Binder Design Against a Staphylococcaceae Phage Protein

The target is a phage protein from Staphylococcaceae, possibly one domain of it, and the binder is a 76-residue minibinder.

Target sequence: MNFSTVIRDELMQSELIQNLVGGRMRPYVEPNDTSGAFIIMTPIEPEALTKGASDTYLAEQQHFQMDVQSGNYNELKTVFKEVRRIMINELNMYPQAGGLDDYFEETKRYLISVRFIGTPQKLNYKKSII

Starting binder sequence: SLEEVRKRLRRILGTSPGKTAAEVRDEVVEVLRSAPEFSDEEVERHKSRLDRQPDDQSAADLAQVVRVFIQQLPLR

Structure prediction before any mutation:
Amino acid sequence: MNFSTVIRDELMQSELIQNLVGGRMRPYVEPNDTSGAFIIMTPIEPEALTKGASDTYLAEQQHFQMDVQSGNYNELKTVFKEVRRIMINELNMYPQAGGLDDYFEETKRYLISVRFIGTPQKLNYKKSII
Amino acid sequence: SLEEVRKRLRRILGTSPGKTAAEVRDEVVEVLRSAPEFSDEEVERHKSRLDRQPDDQSAADLAQVVRVFIQQLPLR
């Protein structure tokens, strides 16, 4: 199962994300509709499962880059705050240092890019009850 | 072309294991400087974004910024 699907499903539970982003979220590439705030989620080291296995540790460490863009600064901040809350509180994924918080003249959009890392084994454990 | 820039940046990402952060930064800047689609001002803005990463940054931290650059190309 692709963990980007898990992230998308959890983001869609948020009314704030539904209202401000809607379906404008995709892995790797921008959505077709970029007229409002949108989210791109990119797995880092897509071999996260094999990394755990290579260390004889079965925890499924996930490492994702989360990018949010918007032409509206306040909207961007609002959306990213909710994304961060969901990643931490619902997915047990924690932000790493670095990244970008910037304005791109070329596209006239604000962007926040942050990497998240975690071991969401607890979510896999909950899913397996079904 | 912007497509050629995208290909070169993805090659840098794919060969970044074993490189230093400085090597990755220099390669990215070279790609941007050699492309006629980018003004000197645009190149300096992107270089500044690479330079703002933490002092102890790794090639992996710079790869995040390179992924953002790749994402921006179709939006221009």

Every structure and every outcome described here is a computed prediction, and nothing has been measured.

1. The first mutant carries two edits, Arg45 to Met and Arg67 to Lys. It ranks far lower than the parent sequence, which is kept. In the parent sequence, Arg45 on helix 3 forms a salt bridge with target Glu106, while Arg67 on helix 4 lies against target Ile44 and Gln65 and hydrogen-bonds to Gln65. The mutant's pose is too uncertain to show what replaces these contacts. Met cannot form a salt bridge, which may contribute, but the two edits are not separated.

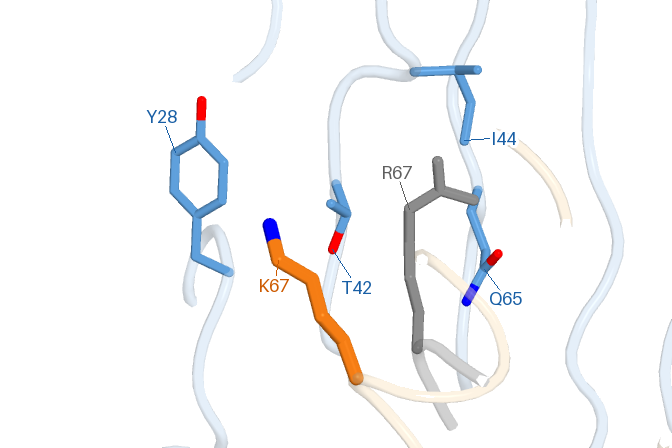
Arg67 to Lys, with the old side chain in gray, the new one in orange and target residues Thr42, Ile44 and Gln65 in blue. Here and below, any dashes link polar atoms that lie close in one sampled model; the text goes by what most predictions agree on, which may be fewer bonds.

2. The second mutant combines Arg52 to Lys, Gln71 to Ile and Leu75 to Asn, and is predicted to be strongly harmful; the parent sequence stands. On helix 3, Arg52 pairs with target Asp102, but Lys52 makes no steady contact despite keeping its positive charge. On helix 4, Ile71 loses the hydrogen bond that Gln71 makes to target Asp67. Asn75 hydrogen-bonds to target Glu30 but gives up Leu75's packing on Thr34 and Phe38. The losses of polar and nonpolar contact plausibly add up, though their shares are unknown.

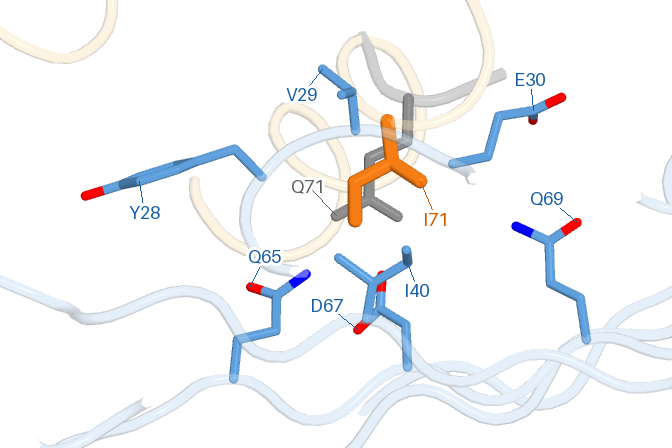
Gln71 to Ile, shown with target residues Glu30, Ile40, Asp67 and Gln69.

3. Here the edits are Ser16 to Val on helix 1 and Pro74 to Ala near the end of helix 4. The mutant ranks higher, a plain predicted gain, and becomes the new parent sequence. Residue 16 has no steady target contact before or after. Pro74 packs against target Glu30, whereas the smaller Ala74 only grazes it. Elsewhere, binder Arg49 adds a salt bridge with target Glu105. That is favorable pairing of opposite charges, but the contacts do not show which edit brings the gain, or how.

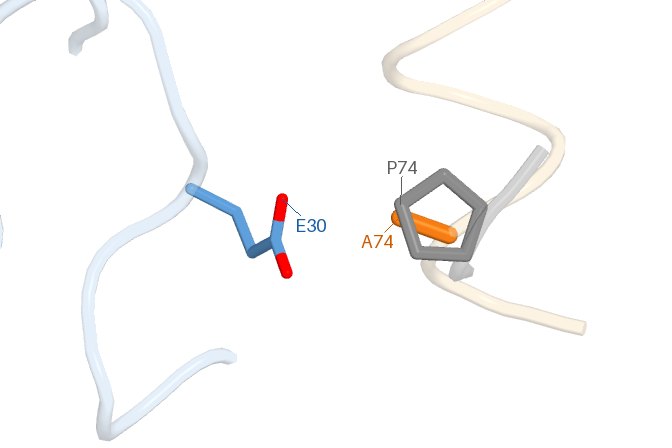
Pro74 to Ala, shown with target residue Glu30.

4. Four edits come together: Arg6 to His, Arg45 to Leu, Arg49 to Ile and Phe69 to Tyr. This mutant underperforms by a wide margin in silico, leaving the parent sequence in place. Arg6, Arg45 and Arg49 all lose salt bridges, with target Glu30, with Glu105 and Glu106, and with Asp102 and Glu105 respectively. Ile49 still packs on Asp102 and Phe104, and Tyr69 still touches Phe104. A likely reason for the drop is that uncharged side chains leave the target's acidic groups unpaired, although no single edit can be blamed.

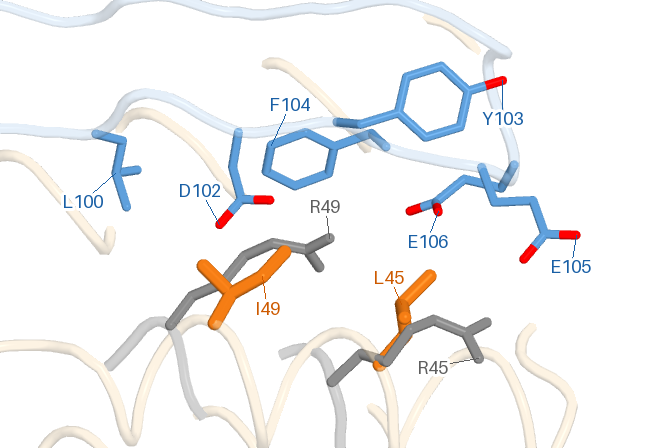
Arg49 to Ile and Arg45 to Leu, shown with target residues Leu100, Asp102, Phe104, Glu105 and Glu106.

5. The next mutant has Glu42 to Asp, Arg67 to Tyr and Leu75 to Ile. It is predicted to destabilize the complex severely, and the parent sequence is retained. Glu42, on helix 3, packs on target Glu106 even though both are negative. Arg67 hydrogen-bonds to Gln65, and Leu75 packs on Thr34, Phe38 and Thr107. No reliable pose emerges for the mutant, so its own contacts cannot be read. Tyr67 lacks the positive charge of Arg, but whether that matters most remains open.

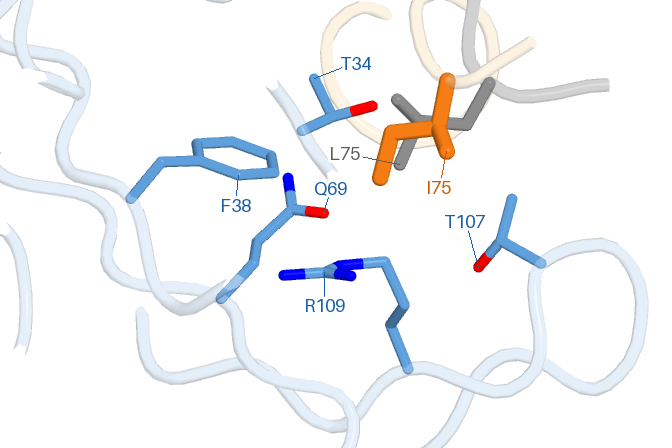
Leu75 to Ile, shown with target residues Thr34, Phe38 and Thr107.

6. With Arg49 to Ser and Leu75 to Tyr, the predicted loss is again large, and the parent sequence goes forward unchanged. Arg49 sits centrally on helix 3: it packs on target Leu100, Asp102 and Phe104, forms salt bridges with Asp102 and Glu105, and hydrogen-bonds through its side chain to the backbone of Tyr103. Ser is short and uncharged and cannot reproduce that set, a probable part of the problem. Tyr75 is a bulkier replacement for Leu, but the model does not place either new residue with confidence.

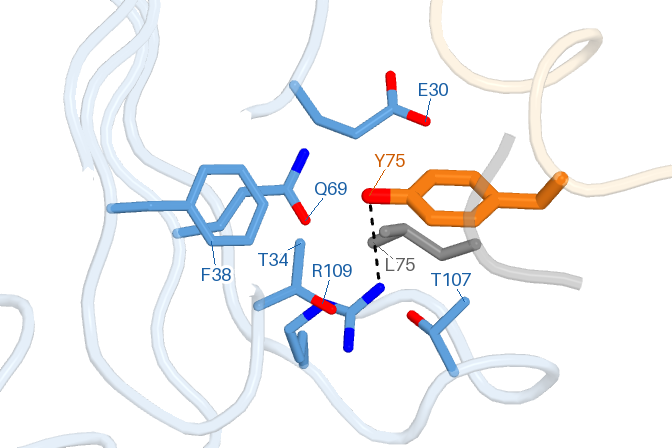
Leu75 to Tyr, shown with target residues Thr34, Phe38 and Thr107.

7. Arg52 to Phe, Gln53 to Glu and Arg67 to His make up this mutant, which ranks far below the parent sequence and is set aside. Arg52 normally pairs with target Asp102. Gln53, in the loop after helix 3, uses its side chain to hydrogen-bond to the backbone of Gly99, and Arg67 bonds to Gln65. The replacement contacts are unclear because the predicted pose is unreliable. Phe52 cannot form the ion pair with Asp102, which is one plausible cost among three edits.

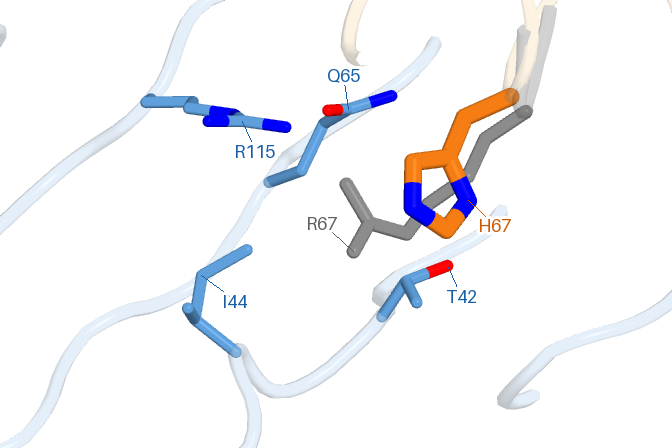
Arg67 to His, shown with target residues Thr42, Ile44 and Gln65.

8. This mutant brings Arg49 to Met, Ala59 to Ser, Ala60 to Tyr and Arg76 to Met. It is predicted to be very harmful, and the parent sequence remains. Met49 keeps only the packing on target Phe104, losing both salt bridges and the bond to the Tyr103 backbone. Tyr60, on helix 4, gains packing on Ile44 and Glu47. Ser59 contacts nothing steadily, and Met76 retains Glu106 but not Thr107. The new contact at Tyr60 evidently does not offset the whole, and the lost charge at residue 49 may weigh heavily.

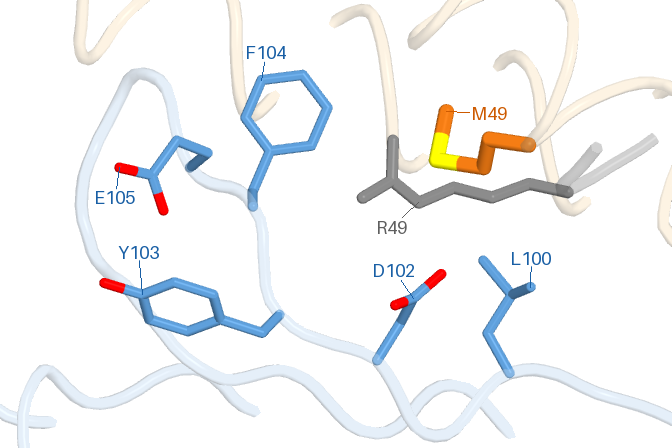
Arg49 to Met, shown with target residues Leu100, Asp102, Tyr103, Phe104 and Glu105.

9. Glu42 to Ala, Arg52 to Glu, Gln64 to Ile and Val68 to Met are tried together, and the mutant ranks far lower; the parent sequence persists. Gln64, on helix 4, is a hub of hydrogen bonds: its backbone bonds to target Gln65, and its side chain to Ser113 and Arg115. Val68 packs on Leu100, Phe104 and Leu111. The mutant has no dependable pose. Glu52 would put a negative charge where Arg52 had paired with Asp102, a likely source of repulsion, but the other edits may also hurt.

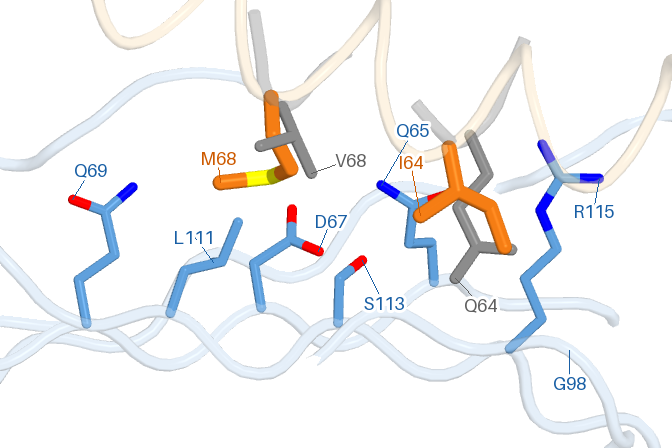
Val68 to Met and Gln64 to Ile, shown with target residues Gln65, Leu111, Ser113 and Arg115.

10. The edits are Gly14 to Ala, Thr15 to Arg, Val28 to Thr and Ala60 to Gln. This mutant outperforms the parent sequence in silico and replaces it. Residues 14 and 15 on helix 1 and residue 28 on helix 2 make no steady target contact in either version. At residue 60, Ala's slight touch on target Arg115 becomes Gln's equally light touches on Ile44, Glu45 and Arg115. These contacts are too slender to explain the plain gain, which belongs to the set of four.

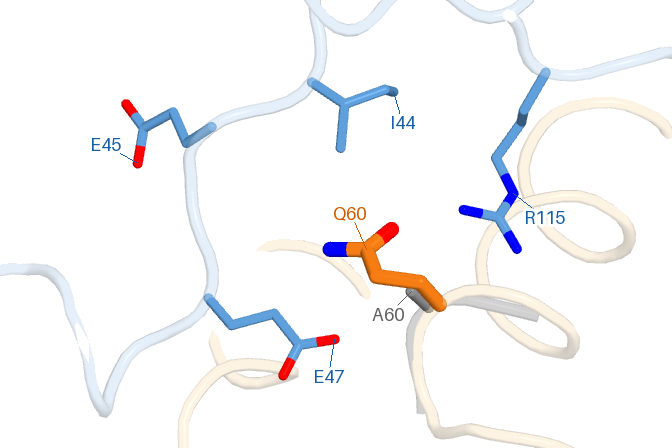
Ala60 to Gln, shown with target residues Ile44, Glu45 and Arg115.

11. Pro17 to Asp and Arg67 to Lys give a large predicted loss, so the parent sequence is kept. Pro17, in a loop, has no steady contact, while Asp17 places a negative charge near target Glu45. Lys67 retains Arg's positive charge but merely brushes Thr42, Ile44 and Gln65, without the hydrogen bond to Gln65. Like charges near residue 17 and the weaker hold at residue 67 could both contribute. New contacts from Pro54 and Gln71 do not rescue the mutant.

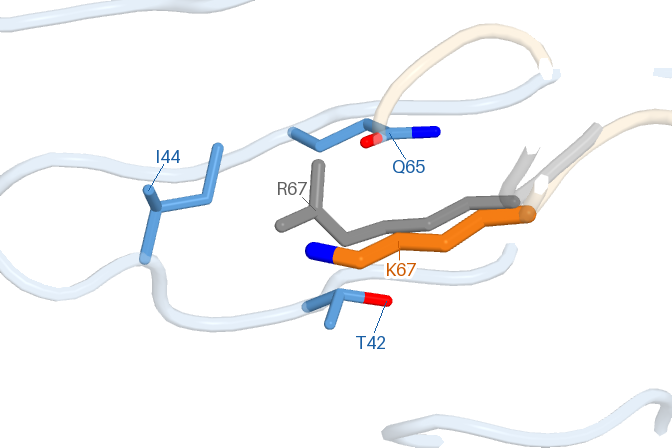
Arg67 to Lys, shown with target residues Thr42, Ile44 and Gln65.

12. Now His46 to Asn, Gln57 to Gly and Ser58 to Asp are combined. The mutant is predicted to stabilize the complex, with a plain gain, and becomes the parent sequence. On helix 3, His46 packs on target Phe104, but Asn46 scarcely reaches it. Gly57, like Gln57, has no steady contact. Asp58, in the loop before helix 4, forms a salt bridge with target Arg115 that Ser58 could not. That pairing of opposite charges is a reasonable explanation, though the edits are untested apart.

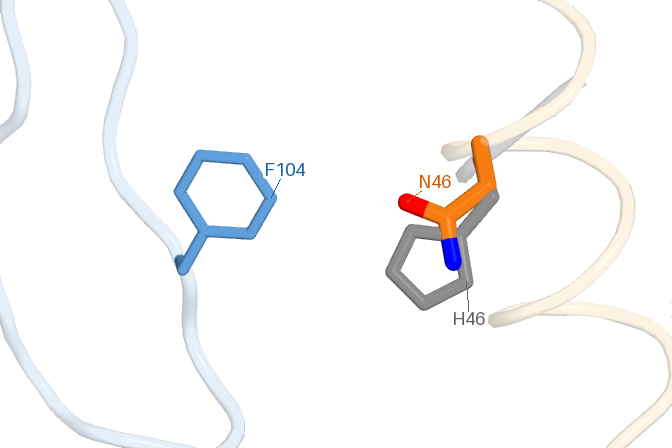
His46 to Asn, shown with target residue Phe104.

13. Pro17 to Gln and Leu75 to Gln prove harmless by prediction: the mutant ranks about level, and the parent sequence is not replaced. Gln17 lightly touches target Glu45, Pro46 and Glu47. On helix 4, Leu75's packing on Thr34, Phe38 and Thr107 gives way to Gln75's packing on Glu30 and hydrogen bonds to Gln69 and Arg109. New polar contacts may compensate for the lost nonpolar ones.

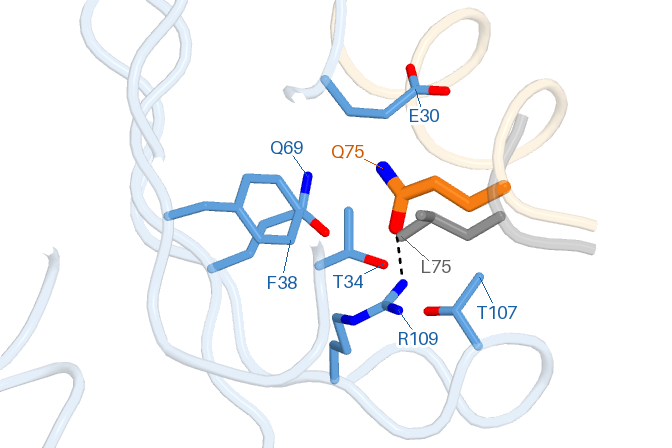
Leu75 to Gln, shown with target residues Glu30, Thr34, Phe38, Gln69, Thr107 and Arg109.

14. Arg49 to His, Arg67 to Phe and Val68 to Ile together rank far lower, and the parent sequence holds. His49 still hydrogen-bonds to target Asp102 and packs on Phe104, but loses the salt bridge and the bond to the Tyr103 backbone. Phe67 exchanges the Gln65 hydrogen bond for packing on Thr42. Ile68 actually gains nonpolar contact, so extra packing there is not enough to save the mutant. Weaker polar contacts at residues 49 and 67 are the likelier trouble.

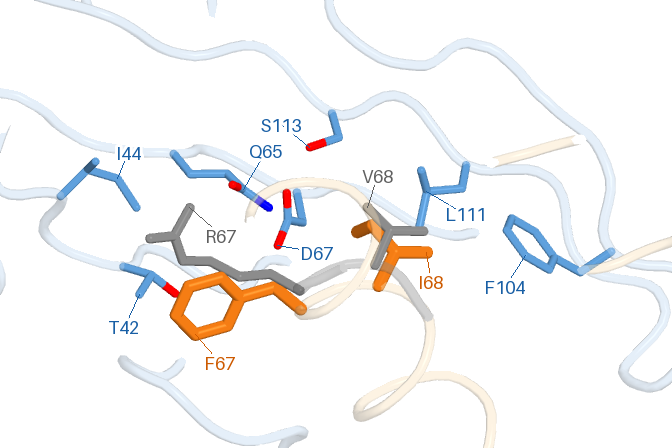
Val68 to Ile and Arg67 to Phe, shown with target residues Thr42, Gln65, Asp67, Phe104 and Leu111.

15. In this mutant, Arg33 to Glu and Gln71 to His make almost no predicted difference, and the parent sequence is carried on. Residue 33, on helix 2, has no steady target contact with either side chain, even though its charge is reversed. His71 keeps Gln71's packing on target Ile40 and its hydrogen bond to Asp67, while losing the one to Gln69. Retaining the Asp67 bond may be why the change is tolerated.

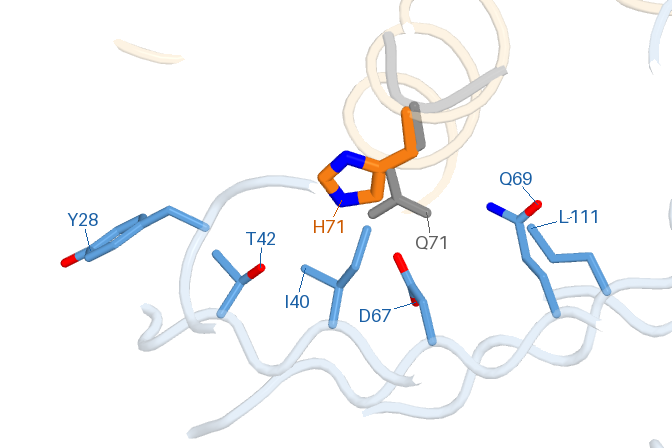
Gln71 to His, shown with target residues Ile40, Asp67 and Gln69.

16. Asp61 to Leu, Arg67 to Lys and Leu75 to Ile are predicted to be badly harmful in combination; the parent sequence survives. Asp61, on helix 4, forms a salt bridge with target Arg115. Leu61 only packs on it, and Asp58's salt bridge with the same arginine also disappears. Lys67 packs on Thr42 and Gln65 without the hydrogen bond. Ile75 keeps all of Leu75's contacts and adds Glu30. The loss of negative charge facing Arg115 is a sensible suspect, not an isolated cause.

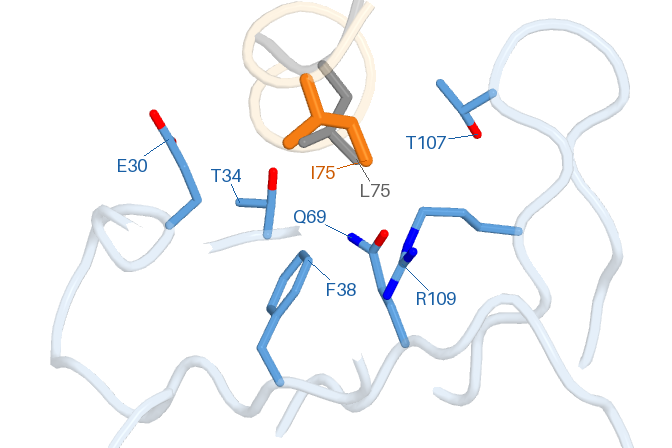
Leu75 to Ile, shown with target residues Glu30, Thr34, Phe38 and Thr107.

17. Gln64 to Ser and Arg67 to Gly bring a predicted loss, plain rather than large, and the parent sequence stays. Ser64 keeps the backbone hydrogen bond to target Gln65, but loses its side chain's bonds to Ser113 and Arg115. Gly67 has no side chain to reach the target and makes no steady contact. Fewer polar contacts at both positions fit the decline, without showing which matters more.

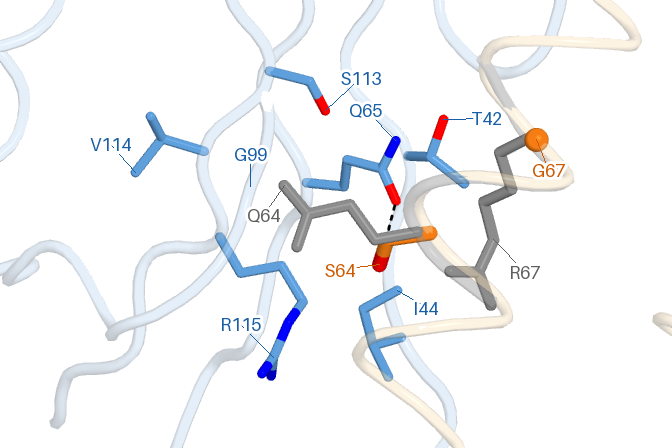
Gln64 to Ser and Arg67 to Gly, shown with target residues Gln65, Ser113 and Arg115.

18. The edits here are Asn46 to Asp, Arg49 to Glu, Gln53 to Gly and Gln60 to Lys. The mutant falls far below the parent sequence, which is unchanged. Arg49 pairs with target Asp102, and Glu49 reverses that charge, so repulsion is a likely factor. Gly53 also lacks the side chain with which Gln53 bonds to the Gly99 backbone. The mutant's pose cannot be trusted, and the effects of Asp46 and Lys60 remain unresolved.

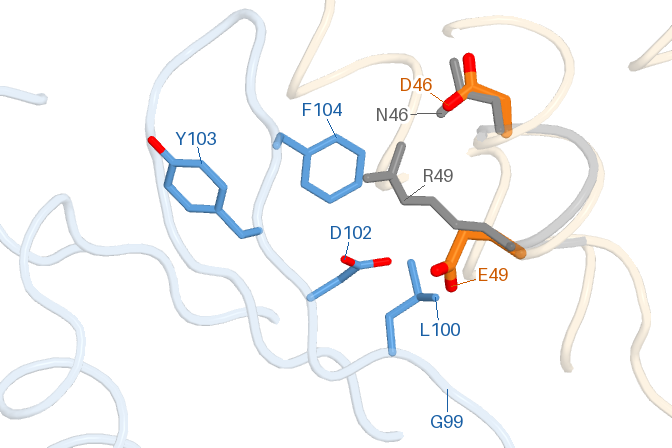
Arg49 to Glu and Asn46 to Asp, with the mutant laid onto the earlier design's pose, shown with target residues Leu100, Asp102, Tyr103 and Phe104.

19. Arg10 to Ile, Pro54 to Glu and Arg67 to Ala yield a large predicted loss, and the parent sequence is kept. Residue 10, on helix 1, has no steady target contact before or after. In the loop after helix 3, Pro54 packs on target Ala97 and Gly98, while Glu54 makes no steady contact. Ala67 only skims Gln65 and cannot form Arg67's hydrogen bond. Lost contact at residues 54 and 67 is consistent with the result, but the two are not separated.

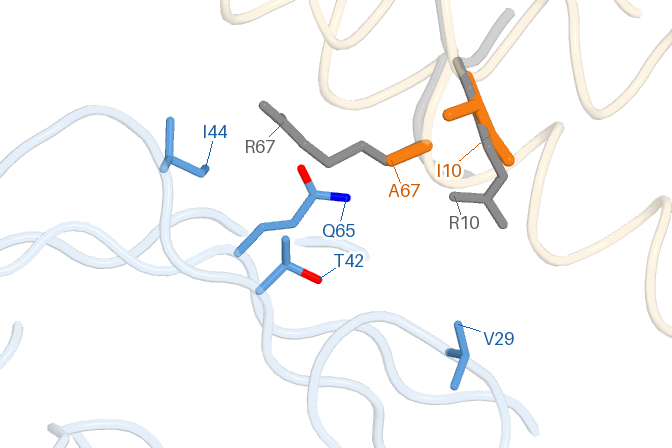
Arg67 to Ala and Arg10 to Ile, shown with target residues Thr42, Ile44 and Gln65.

The overall best is the mutant from trial 12, which ranks far higher than the starting design. It combines Ser16 to Val, Pro74 to Ala, Gly14 to Ala, Thr15 to Arg, Val28 to Thr, Ala60 to Gln, His46 to Asn, Gln57 to Gly and Ser58 to Asp.

Final binder sequence: SLEEVRKRLRRILARVPGKTAAEVRDETVEVLRSAPEFSDEEVERNKSRLDRQPDDGDAQDLAQVVRVFIQQLALR

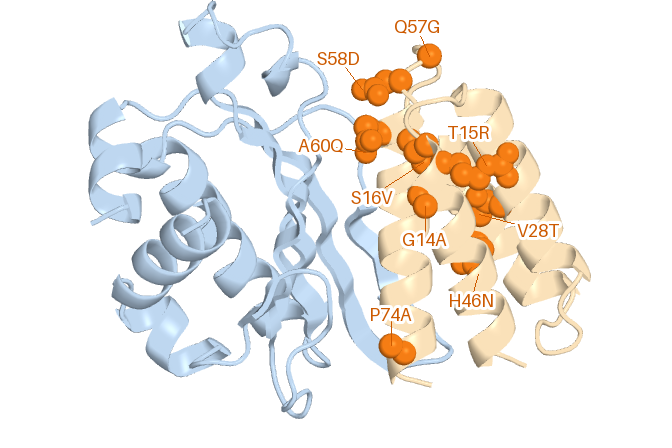
The whole final complex, with the target in pale blue, the binder in pale orange and the side chains that differ from the start as orange spheres.

What this target wants, as far as the predictions show, is a binder whose charges answer its own. Helix 3 faces the acidic residues Asp102 and Glu106, and the predictions favor arginine at binder positions 45, 49 and 52. Every mutant that replaces one of them ranks far lower, including the one with Lys52, though always alongside other edits. At the basic residue Arg115, the favored partners are Asp58 and Asp61.

On helix 4, the predictions favor Arg67 and Gln64, whose polar side chains reach Gln65, Ser113 and Arg115. All eight mutants altering Arg67 lose rank, even those with lysine, but none tests it alone. Val68 supplies nonpolar contact with Leu100, Phe104 and Leu111; both mutants that change it do poorly, in mixed company. Position 71 seems to need a polar side chain that can bond to Asp67, and histidine is tolerated there. Position 75 is more flexible: leucine packs well, and glutamine is harmless in the one mutant that has it.

The loop residues Gln53 and Pro54 are best left alone, since each mutant that changes either one fares badly. The predictions also advise against negative charge near Asp102 or Glu45, and against trading the arginines for nonpolar side chains. Residues without steady target contact, such as 14, 15, 16 and 28, can change in mutants that improve, but their separate effects are unknown.